# Designing a nanobody against UPF0235 protein GH141_03730

Our target is the bacterial UPF0235 protein GH141_03730.

Target sequence: MRLIQVRVVTRASRRRVEELGRDCFKVRVHSAPERGLANAEVKELLARYFGIPRSSVSLIKGERSRNKAFALDIPQDSRKITAHKKED

Starting nanobody, numbered sequentially along the chain: EVQLVESGGGLVQPGGSLRLSCAASDYTISFILMGWYRQAPGKGREFVAAITDDGKTLYADSVKGRFTISRDNSKNTVYLQMNSLRAEDTAVYYCAAWSEERGFRQYWGQGTQVTVSS

This is the structural model for those sequences.
């Protein structure tokens, strides 16, 4: 399990996941912030970015905040997980 | 400037118990999450446990049922009760805290050694 911090930008023109630092991400979503739609879209983008099922992405804190904490059900070797590592 | 200070580490026999504490030097800062990570020799740092400011807890599968996390928000202190310790729990244990204040900051302690050995 990895624990990550996510800053959410709602109503963005482009969807994007950007790594800001170790276990810290900025996620841009189309959705407005209400009715949990942004949270669901953030989960979708994180799942795709890490290559894991949506059920493996859990919102831990910040349901109504732009600053959120998520738990990822993935192997704990966190240094090698991100798709942005250049080691292919 | 915020410092996290761990205490309670040490040498213990398998099956034994330890209680770790971590206190923030500046108790005016609100942490949305406090927790513990550990790093064994030759391994990456791994998540152990976390607790939110409203009391939600998370545990790594390897420690569930053996470790209990708690916090005292009035003292900005997090605790880790470690029971039924095993050799594979040997590591440096790091306190971590996350704040929305001061730009979405992460704070780390210097670590405390836990050694489980016969």
């Amino acid at each position: 399990m990895r624990l990550i911090q996510v800053r959410v930008v709602t109503r963005a023109s482009r969807r994007r996941v950007e790594e800001l630092g170790r276990d810290c991400f900025k996620v841009r979503v189309h959705s407005a912030p209400e009715r949990g739609l942004a949270n669901a879209e953030v989960k979708e983008l994180l799942a795709r970015y890490f290559g894991i099922p949506r059920s493996s992405v859990s919102l831990i804190k910040g349901e109504r905040s732009r600053n959120k904490a998520f738990a990822l059900d993935i192997p704990q070797d966190s240094r090698k997980i991100t798709a942005h590592k250049k080691e292919d | 400037e915020v410092q996290l200070v761990e205490s309670g580490g040490g040498l213990v026999q398998p099956g034994g118990s330890l209680r770790l504490s971590c206190a923030a030097s500046d108790y005016t800062i609100s942490f949305i999450l406090m927790g513990w990570y550990r790093q064994a020799p030759g391994k990456g740092r791994e998540f152990v446990a976390a607790i939110t400011d409203d009391g939600k807890t998370l545990y790594a599968d390897s420690v569930k049922g053996r470790f209990t996390i708690s916090r005292d928000n009035s003292k900005n202190t997090v605790y880790l009760q470690m029971n039924s310790l095993r050799a594979e729990d040997t590591a440096v244990y790091y306190c971590a805290a996350w704040s929305e204040e001061r730009g979405f900051r992460q704070y780390w302690g210097q670590g405390t050694q836990v050694t489980v050995s016969s």

Every structure here is a model, and every verdict on binding comes from a computed assessment of the interface rather than a measurement.

## 1. I32→W, T52→E and K56→V

We begin with I32→W in the binder's CDR1, plus T52→E and K56→V in CDR2. I32 and T52 rest against the target's K61, and K56 against its I60.

The combination is predicted to be very harmful, so the starting design remains our parent sequence. The model cannot place this candidate reliably. Tryptophan may crowd the space around K61, but we cannot separate the changes.

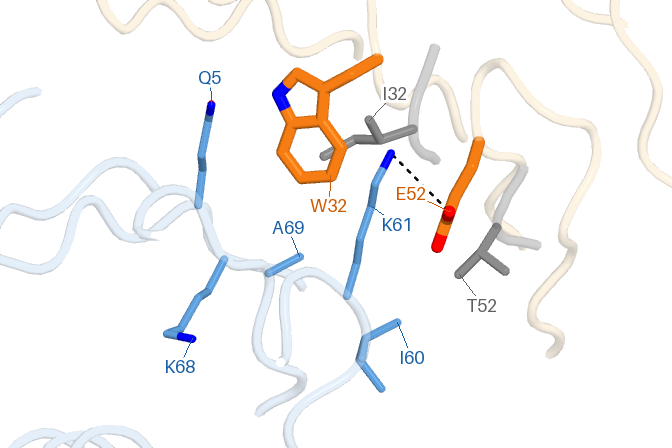
I32→W and T52→E near target I60 and K61, with old side chains in gray, new ones in orange and target residues in blue. Dashes in these pictures mark polar contacts in a single prediction; only those that persist from model to model count as bonds in the text.

## 2. I32→F, L58→K and R105→Y

Next come I32→F, L58→K in CDR2 and R105→Y in CDR3. I32 meets target K61, L58 lies against target I60, and R105 just grazes target Q5.

This candidate is computed to be strongly unfavorable and is dropped. No dependable binding arrangement emerges. One plausible cost is putting a charge where leucine covered a hydrophobic side chain.

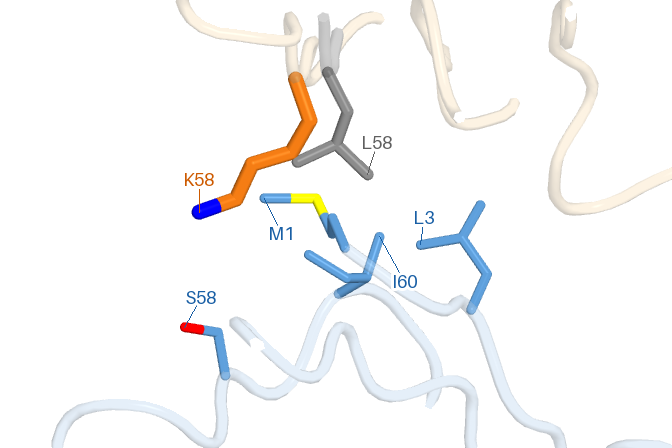
L58→K beside target M1, L3, S58 and I60.

## 3. I32→A, Y59→S and E100→L

Now take I32→A, Y59→S in CDR2 and E100→L in CDR3. On the target, I32 touches K61, Y59 brushes M1, and E100 sits against N67.

Together they are predicted to be harmful, and we keep the parent sequence. L100 reaches target Q5 and K61, but neither A32 nor S59 holds a contact. Binder W98 also loses target I4, and binder Q106 loses its hydrogen bond to the backbone of target R22. The gains apparently fail to cover the losses.

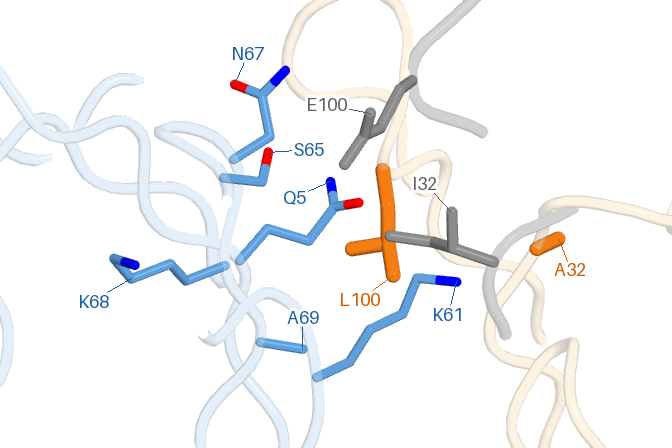
E100→L and I32→A, with target Q5, K61, N67 and their neighbors.

## 4. L58→N, F104→W and Q106→L

This candidate combines L58→N with F104→W and Q106→L in CDR3. L58 covers target I60, F104 lies against target Q5, V6, C24 and N67, and Q106 hydrogen-bonds to the backbone of target R22.

The set is computed to be highly unfavorable, and we leave it behind. Its position on the target is uncertain. A polar asparagine may suit I60 poorly, though the other changes could contribute.

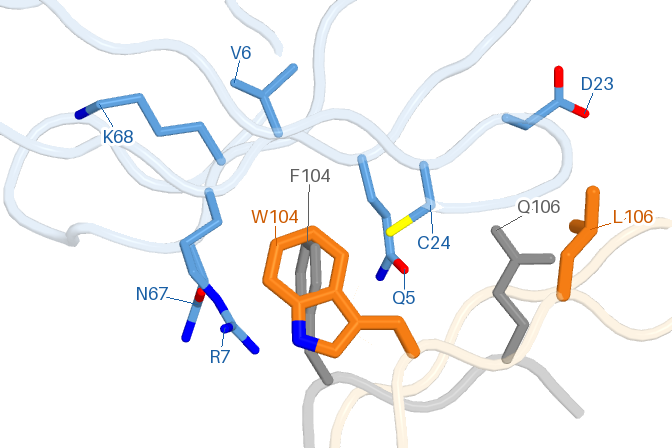
F104→W and Q106→L near target Q5, V6, C24 and N67.

## 5. I32→P, F104→W and Q106→K

Here F104→W comes with I32→P and Q106→K. Recall that I32 leans on target K61, F104 spans target Q5, V6, C24 and N67, and Q106 bonds to the backbone of target R22.

These changes are predicted to be helpful, and all of them enter the new parent sequence. P32 still touches K61. W104 lies against target Q5, K61, N67, K68 and A69, and hydrogen-bonds to the K68 backbone. K106 has no lasting contact, binder W98 loses target I4, and binder E100 loosens from N67. Binder R45 also no longer sits close to the like charge of R22.

The broad tryptophan ring, with an NH that phenylalanine lacks, is an appealing explanation, but this candidate does not isolate it. We do learn that F104→W alone cannot explain the previous result.

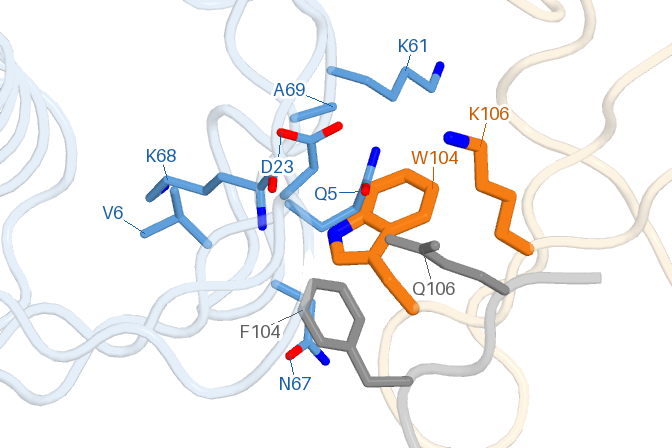
F104→W and Q106→K, with target Q5, K61, N67, K68 and A69 among the residues shown.

## 6. D53→N, L58→D and Y59→D

Turn to CDR2, with D53→N, L58→D and Y59→D. D53 forms a salt bridge with target K61, L58 now covers target I60 and A71, and Y59 skims target M1.

The predicted effect is severely harmful, so the parent sequence stands. The model finds no convincing complex. Removing the charge facing K61 could be costly, as could burying an acid against hydrophobic residues.

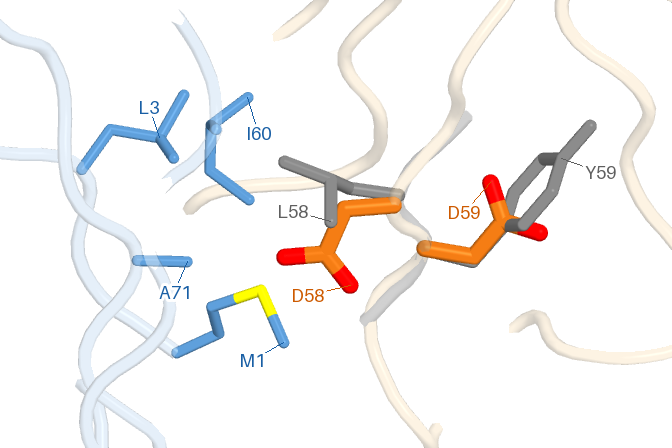
L58→D and Y59→D laid onto the parent's pose, near target M1, L3, I60 and A71.

## 7. G103→S

What about a single change, G103→S? This CDR3 glycine makes only glancing contact with target N67.

It is predicted to be harmless, but brings no gain, and we keep glycine. Serine makes no persistent contact, which suggests that the loop simply has room for it.

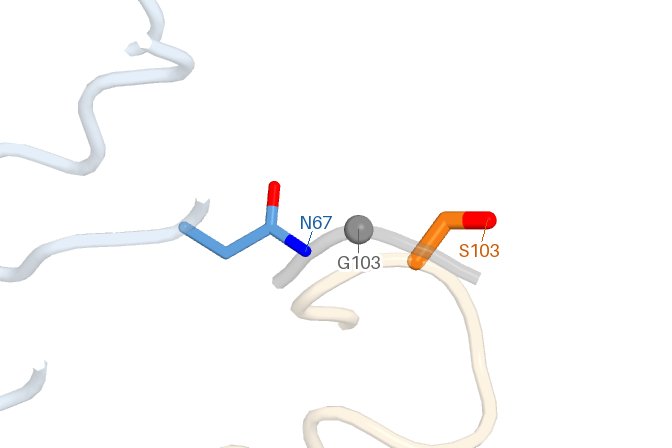
G103→S beside target N67.

## 8. W98→N

Staying in CDR3, consider W98→N. The tryptophan rests on L3 and Q5, in a strand of the target.

This change is computed to be unfavorable, so W98 stays. Asparagine only brushes Q5 and no longer reaches L3. A small polar side chain probably cannot replace the ring's hydrophobic cover.

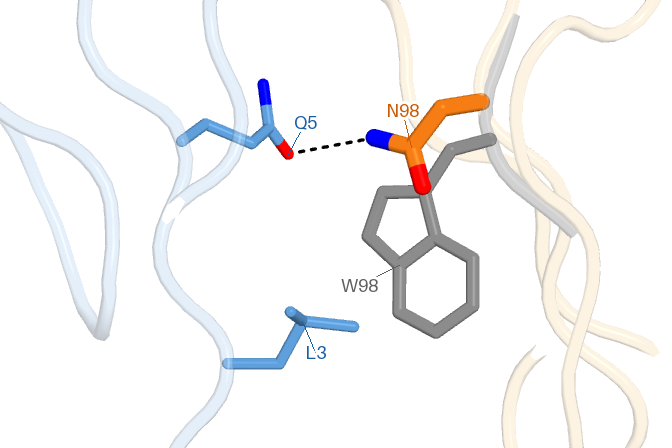
W98→N beside target L3 and Q5.

## 9. W104→G

W104→G removes the side chain that touches target Q5, K61, N67, K68 and A69, at the position bonded to the K68 backbone.

The removal is predicted to be harmful, and we retain tryptophan. Glycine holds on to none of those partners. With just one change, we can infer that W104 matters, through its contacts and perhaps by steadying the loop.

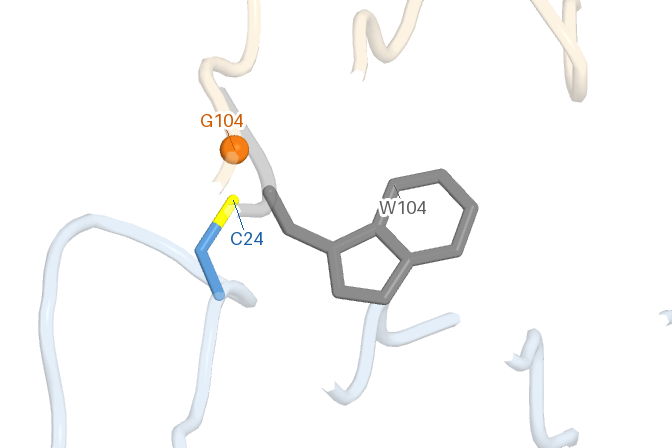
W104→G near target C24, with the old binder laid onto the new pose.

## 10. S99→A

Now S99→A, at a CDR3 position with no regular contact with the target.

The computed effect is neutral, and the parent sequence is unchanged. Alanine makes no lasting contact either, so the hydroxyl seems dispensable. Binder W104 gains a backbone hydrogen bond to target Q5, without an evident overall benefit.

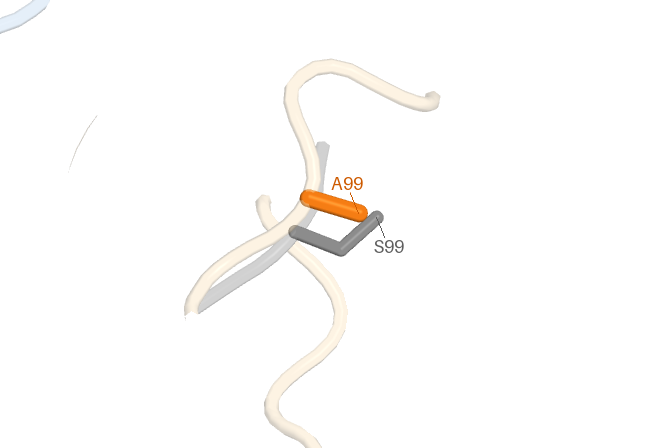
S99→A, with no target residue close enough to be drawn.

## 11. P32→L, E100→R and G103→D

Our next candidate carries P32→L, E100→R and G103→D. P32 sits against target K61, E100 lightly touches target S65 and N67, and G103 grazes N67.

The trio is computed to be unfavorable and is set aside. L32 keeps the K61 contact, R100 skims target Q5 and K61, and D103 finds no stable partner. Notice binder W104: it gains target R7 but loses its hold against K61 and K68. That shift may explain the result, though we cannot say which change causes it.

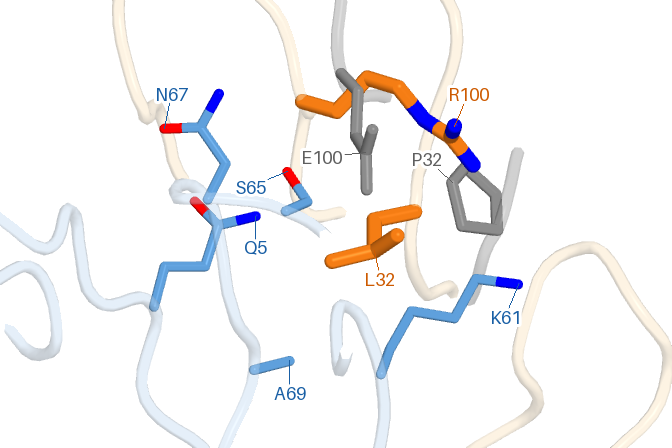
P32→L and E100→R near target Q5, K61, S65, N67 and A69.

## 12. D54→E, S99→A and E101→G

Here we have D54→E in CDR2, with S99→A and E101→G in CDR3. In the parent sequence, D54 only just reaches target K61, while S99 and E101 have no consistent contact.

The prediction is that this set is helpful, and it becomes the parent sequence. E54 forms a salt bridge with K61, while A99 and G101 stay off the target. Binder W104 trades its packing against target Q5 for a backbone hydrogen bond.

Glutamate's extra methylene may bring the charge within better reach of the lysine. S99→A was neutral alone, but E101→G could share the credit.

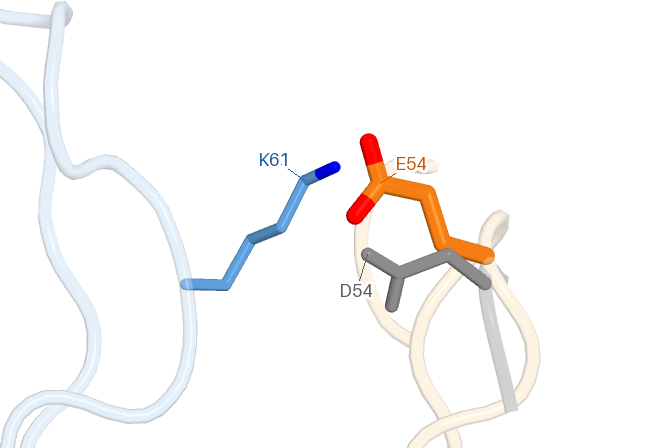
D54→E beside target K61.

## 13. L58→V

L58→V shortens the CDR2 side chain that covers target I60 and A71.

This change is computed to be favorable, so valine joins the parent sequence. V58 keeps I60 and meets target M1 in place of A71. Elsewhere, binder T52 gains I60, binder K56 hydrogen-bonds to the backbone of target L59, and binder G103 forms a backbone hydrogen bond with target Q5.

A smaller, still hydrophobic side chain may let the surfaces settle closer. That fits the poor predictions for candidates with lysine, asparagine or aspartate here, although each carried other changes.

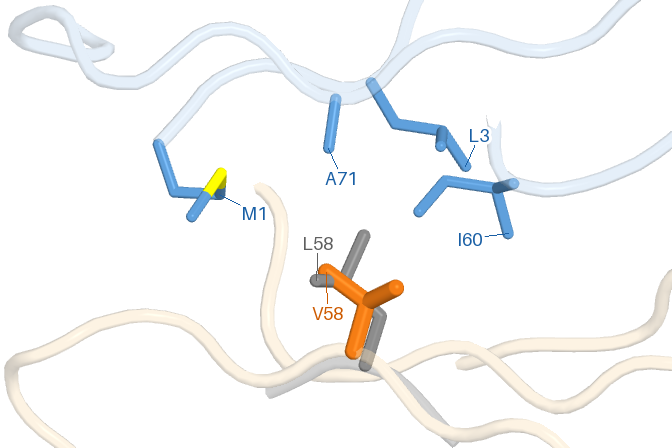
L58→V among target M1, L3, I60 and A71.

## 14. W104→F

W104→F restores the original phenylalanine. At this point the tryptophan touches target K61, G62, N67, K68 and A69, and makes a backbone hydrogen bond to target Q5.

Going back is predicted to be harmful, and W104 remains. Phenylalanine touches Q5, N67 and K68, but lacks the hydrogen bond and misses K61, G62 and A69. This isolates tryptophan's advantage in the current design, which probably comes from the larger ring's reach.

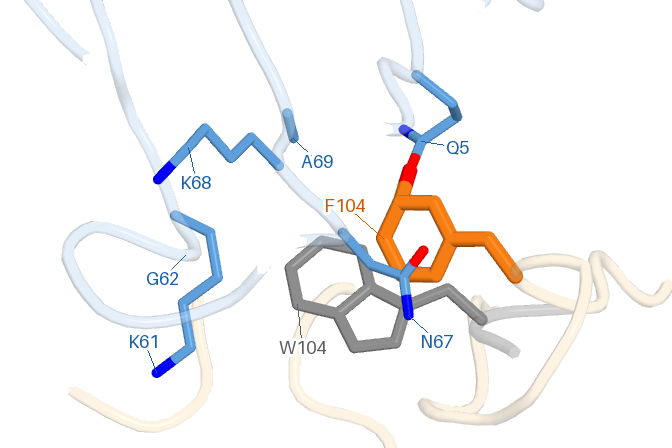
W104→F among target Q5, K61, G62, N67, K68 and A69.

## 15. A50→S, T52→R and K56→Q

Back in CDR2, we try A50→S, T52→R and K56→Q. A50 brushes target L3, T52 lies against target I60 and K61, and K56 bonds to the backbone of target L59.

These changes are computed to be strongly unfavorable, and none is kept. The model gives no trustworthy placement. Position 52 may be too tight for a long side chain, which would also fit the earlier glutamate, but neither was tried alone.

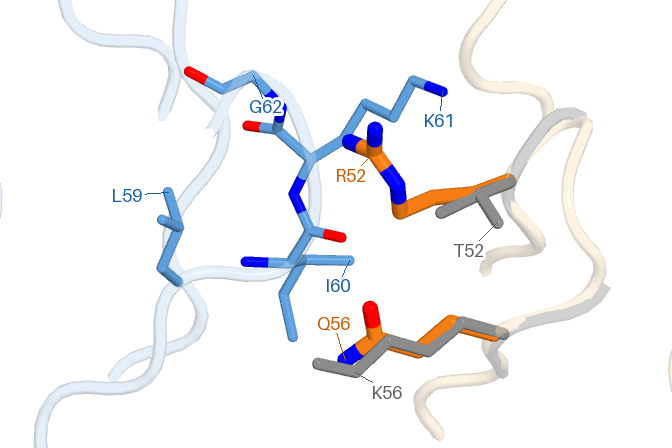
T52→R and K56→Q laid onto the parent's pose, beside target L59, I60, K61 and G62.

## 16. P32→A, D53→G and W104→R

P32→A, D53→G and W104→R all involve neighbors of target K61. P32 rests against it, D53 pairs with its charge, and W104 touches it as well as target G62 and N67 through A69, while bonding to target Q5.

This candidate is predicted to be very harmful, leaving the parent sequence in place. No well-defined complex appears. Losing an acid and a large ring while adding a positive charge plausibly undoes the fit around K61.

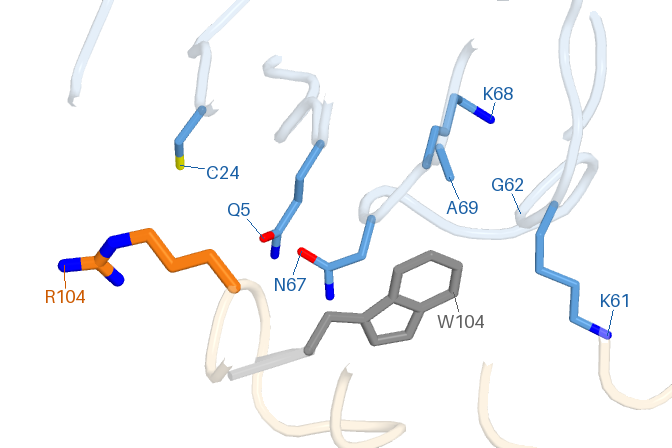
W104→R laid onto the parent's pose, near target Q5, K61, N67 and K68.

## 17. P32→R, L33→P and D53→H

Consider P32→R and L33→P in CDR1, together with D53→H. P32 touches target K61, L33 grazes target L3 and A69, and D53 makes its salt bridge with K61.

The computed result is deeply unfavorable, and we discard the candidate. Its binding geometry is unresolved. Arginine could repel K61, histidine cannot supply the negative charge, and proline at 33 may distort the backbone.

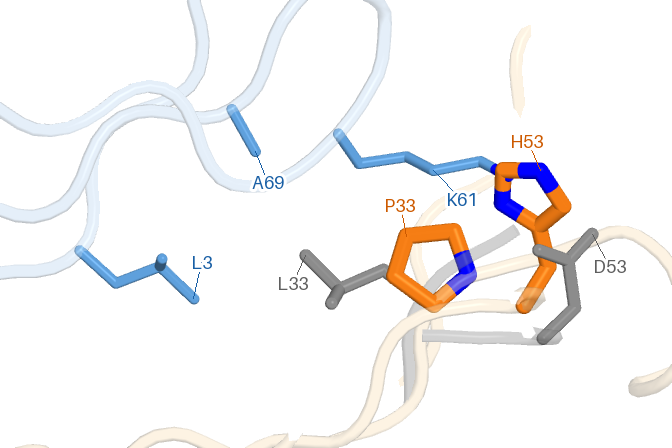
L33→P and D53→H laid onto the parent's pose, near target L3, K61 and A69.

## What the target wants

The best design is candidate 13, which carries I32→P, D54→E, L58→V, S99→A, E101→G, F104→W and Q106→K. It is predicted to bind far better than the starting nanobody, with a confidently modelled interface.

Final sequence: EVQLVESGGGLVQPGGSLRLSCAASDYTISFPLMGWYRQAPGKGREFVAAITDEGKTVYADSVKGRFTISRDNSKNTVYLQMNSLRAEDTAVYYCAAWAEGRGWRKYWGQGTQVTVSS

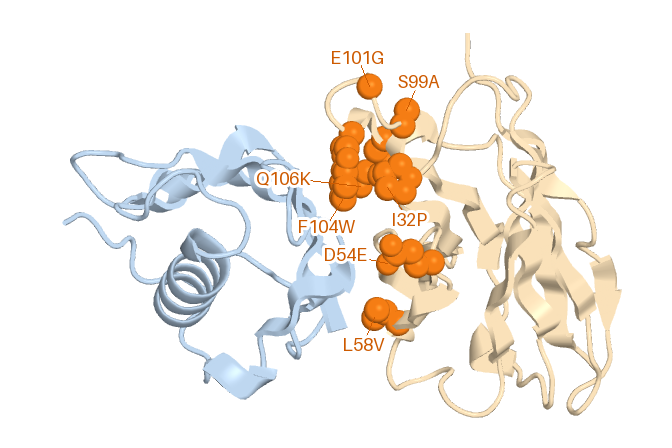
The final complex, with the target in pale blue, the binder in pale orange and side chains that differ from the start as orange spheres.

The predictions favor a binder that surrounds the target's K61, with acids at positions 53 and 54 and compact residues, P32 and T52, alongside. They also favor hydrophobic cover for the target's strands: a small valine at 58 against M1 and I60, and W98 against L3. Tryptophan at 104 beats both phenylalanine and glycine, reaching from target K61 and G62 to N67, K68 and A69.

Backbone hydrogen bonds complete the modelled fit, linking binder G103 and W104 to target Q5, and binder K56 to target L59. The framework contributes too, with F47 on target M1 and L3, E46 and F47 at target Q76, and R45 at target R22, though these were never varied. Small swaps at binder positions 99 and 103 make little predicted difference.

Above all, the predictions argue against shrinking W98 or W104. More tentatively, since these changes came in groups, they suggest avoiding polar or charged residues at 58, bulky ones at 32 or 52, and any loss of the acid at 53.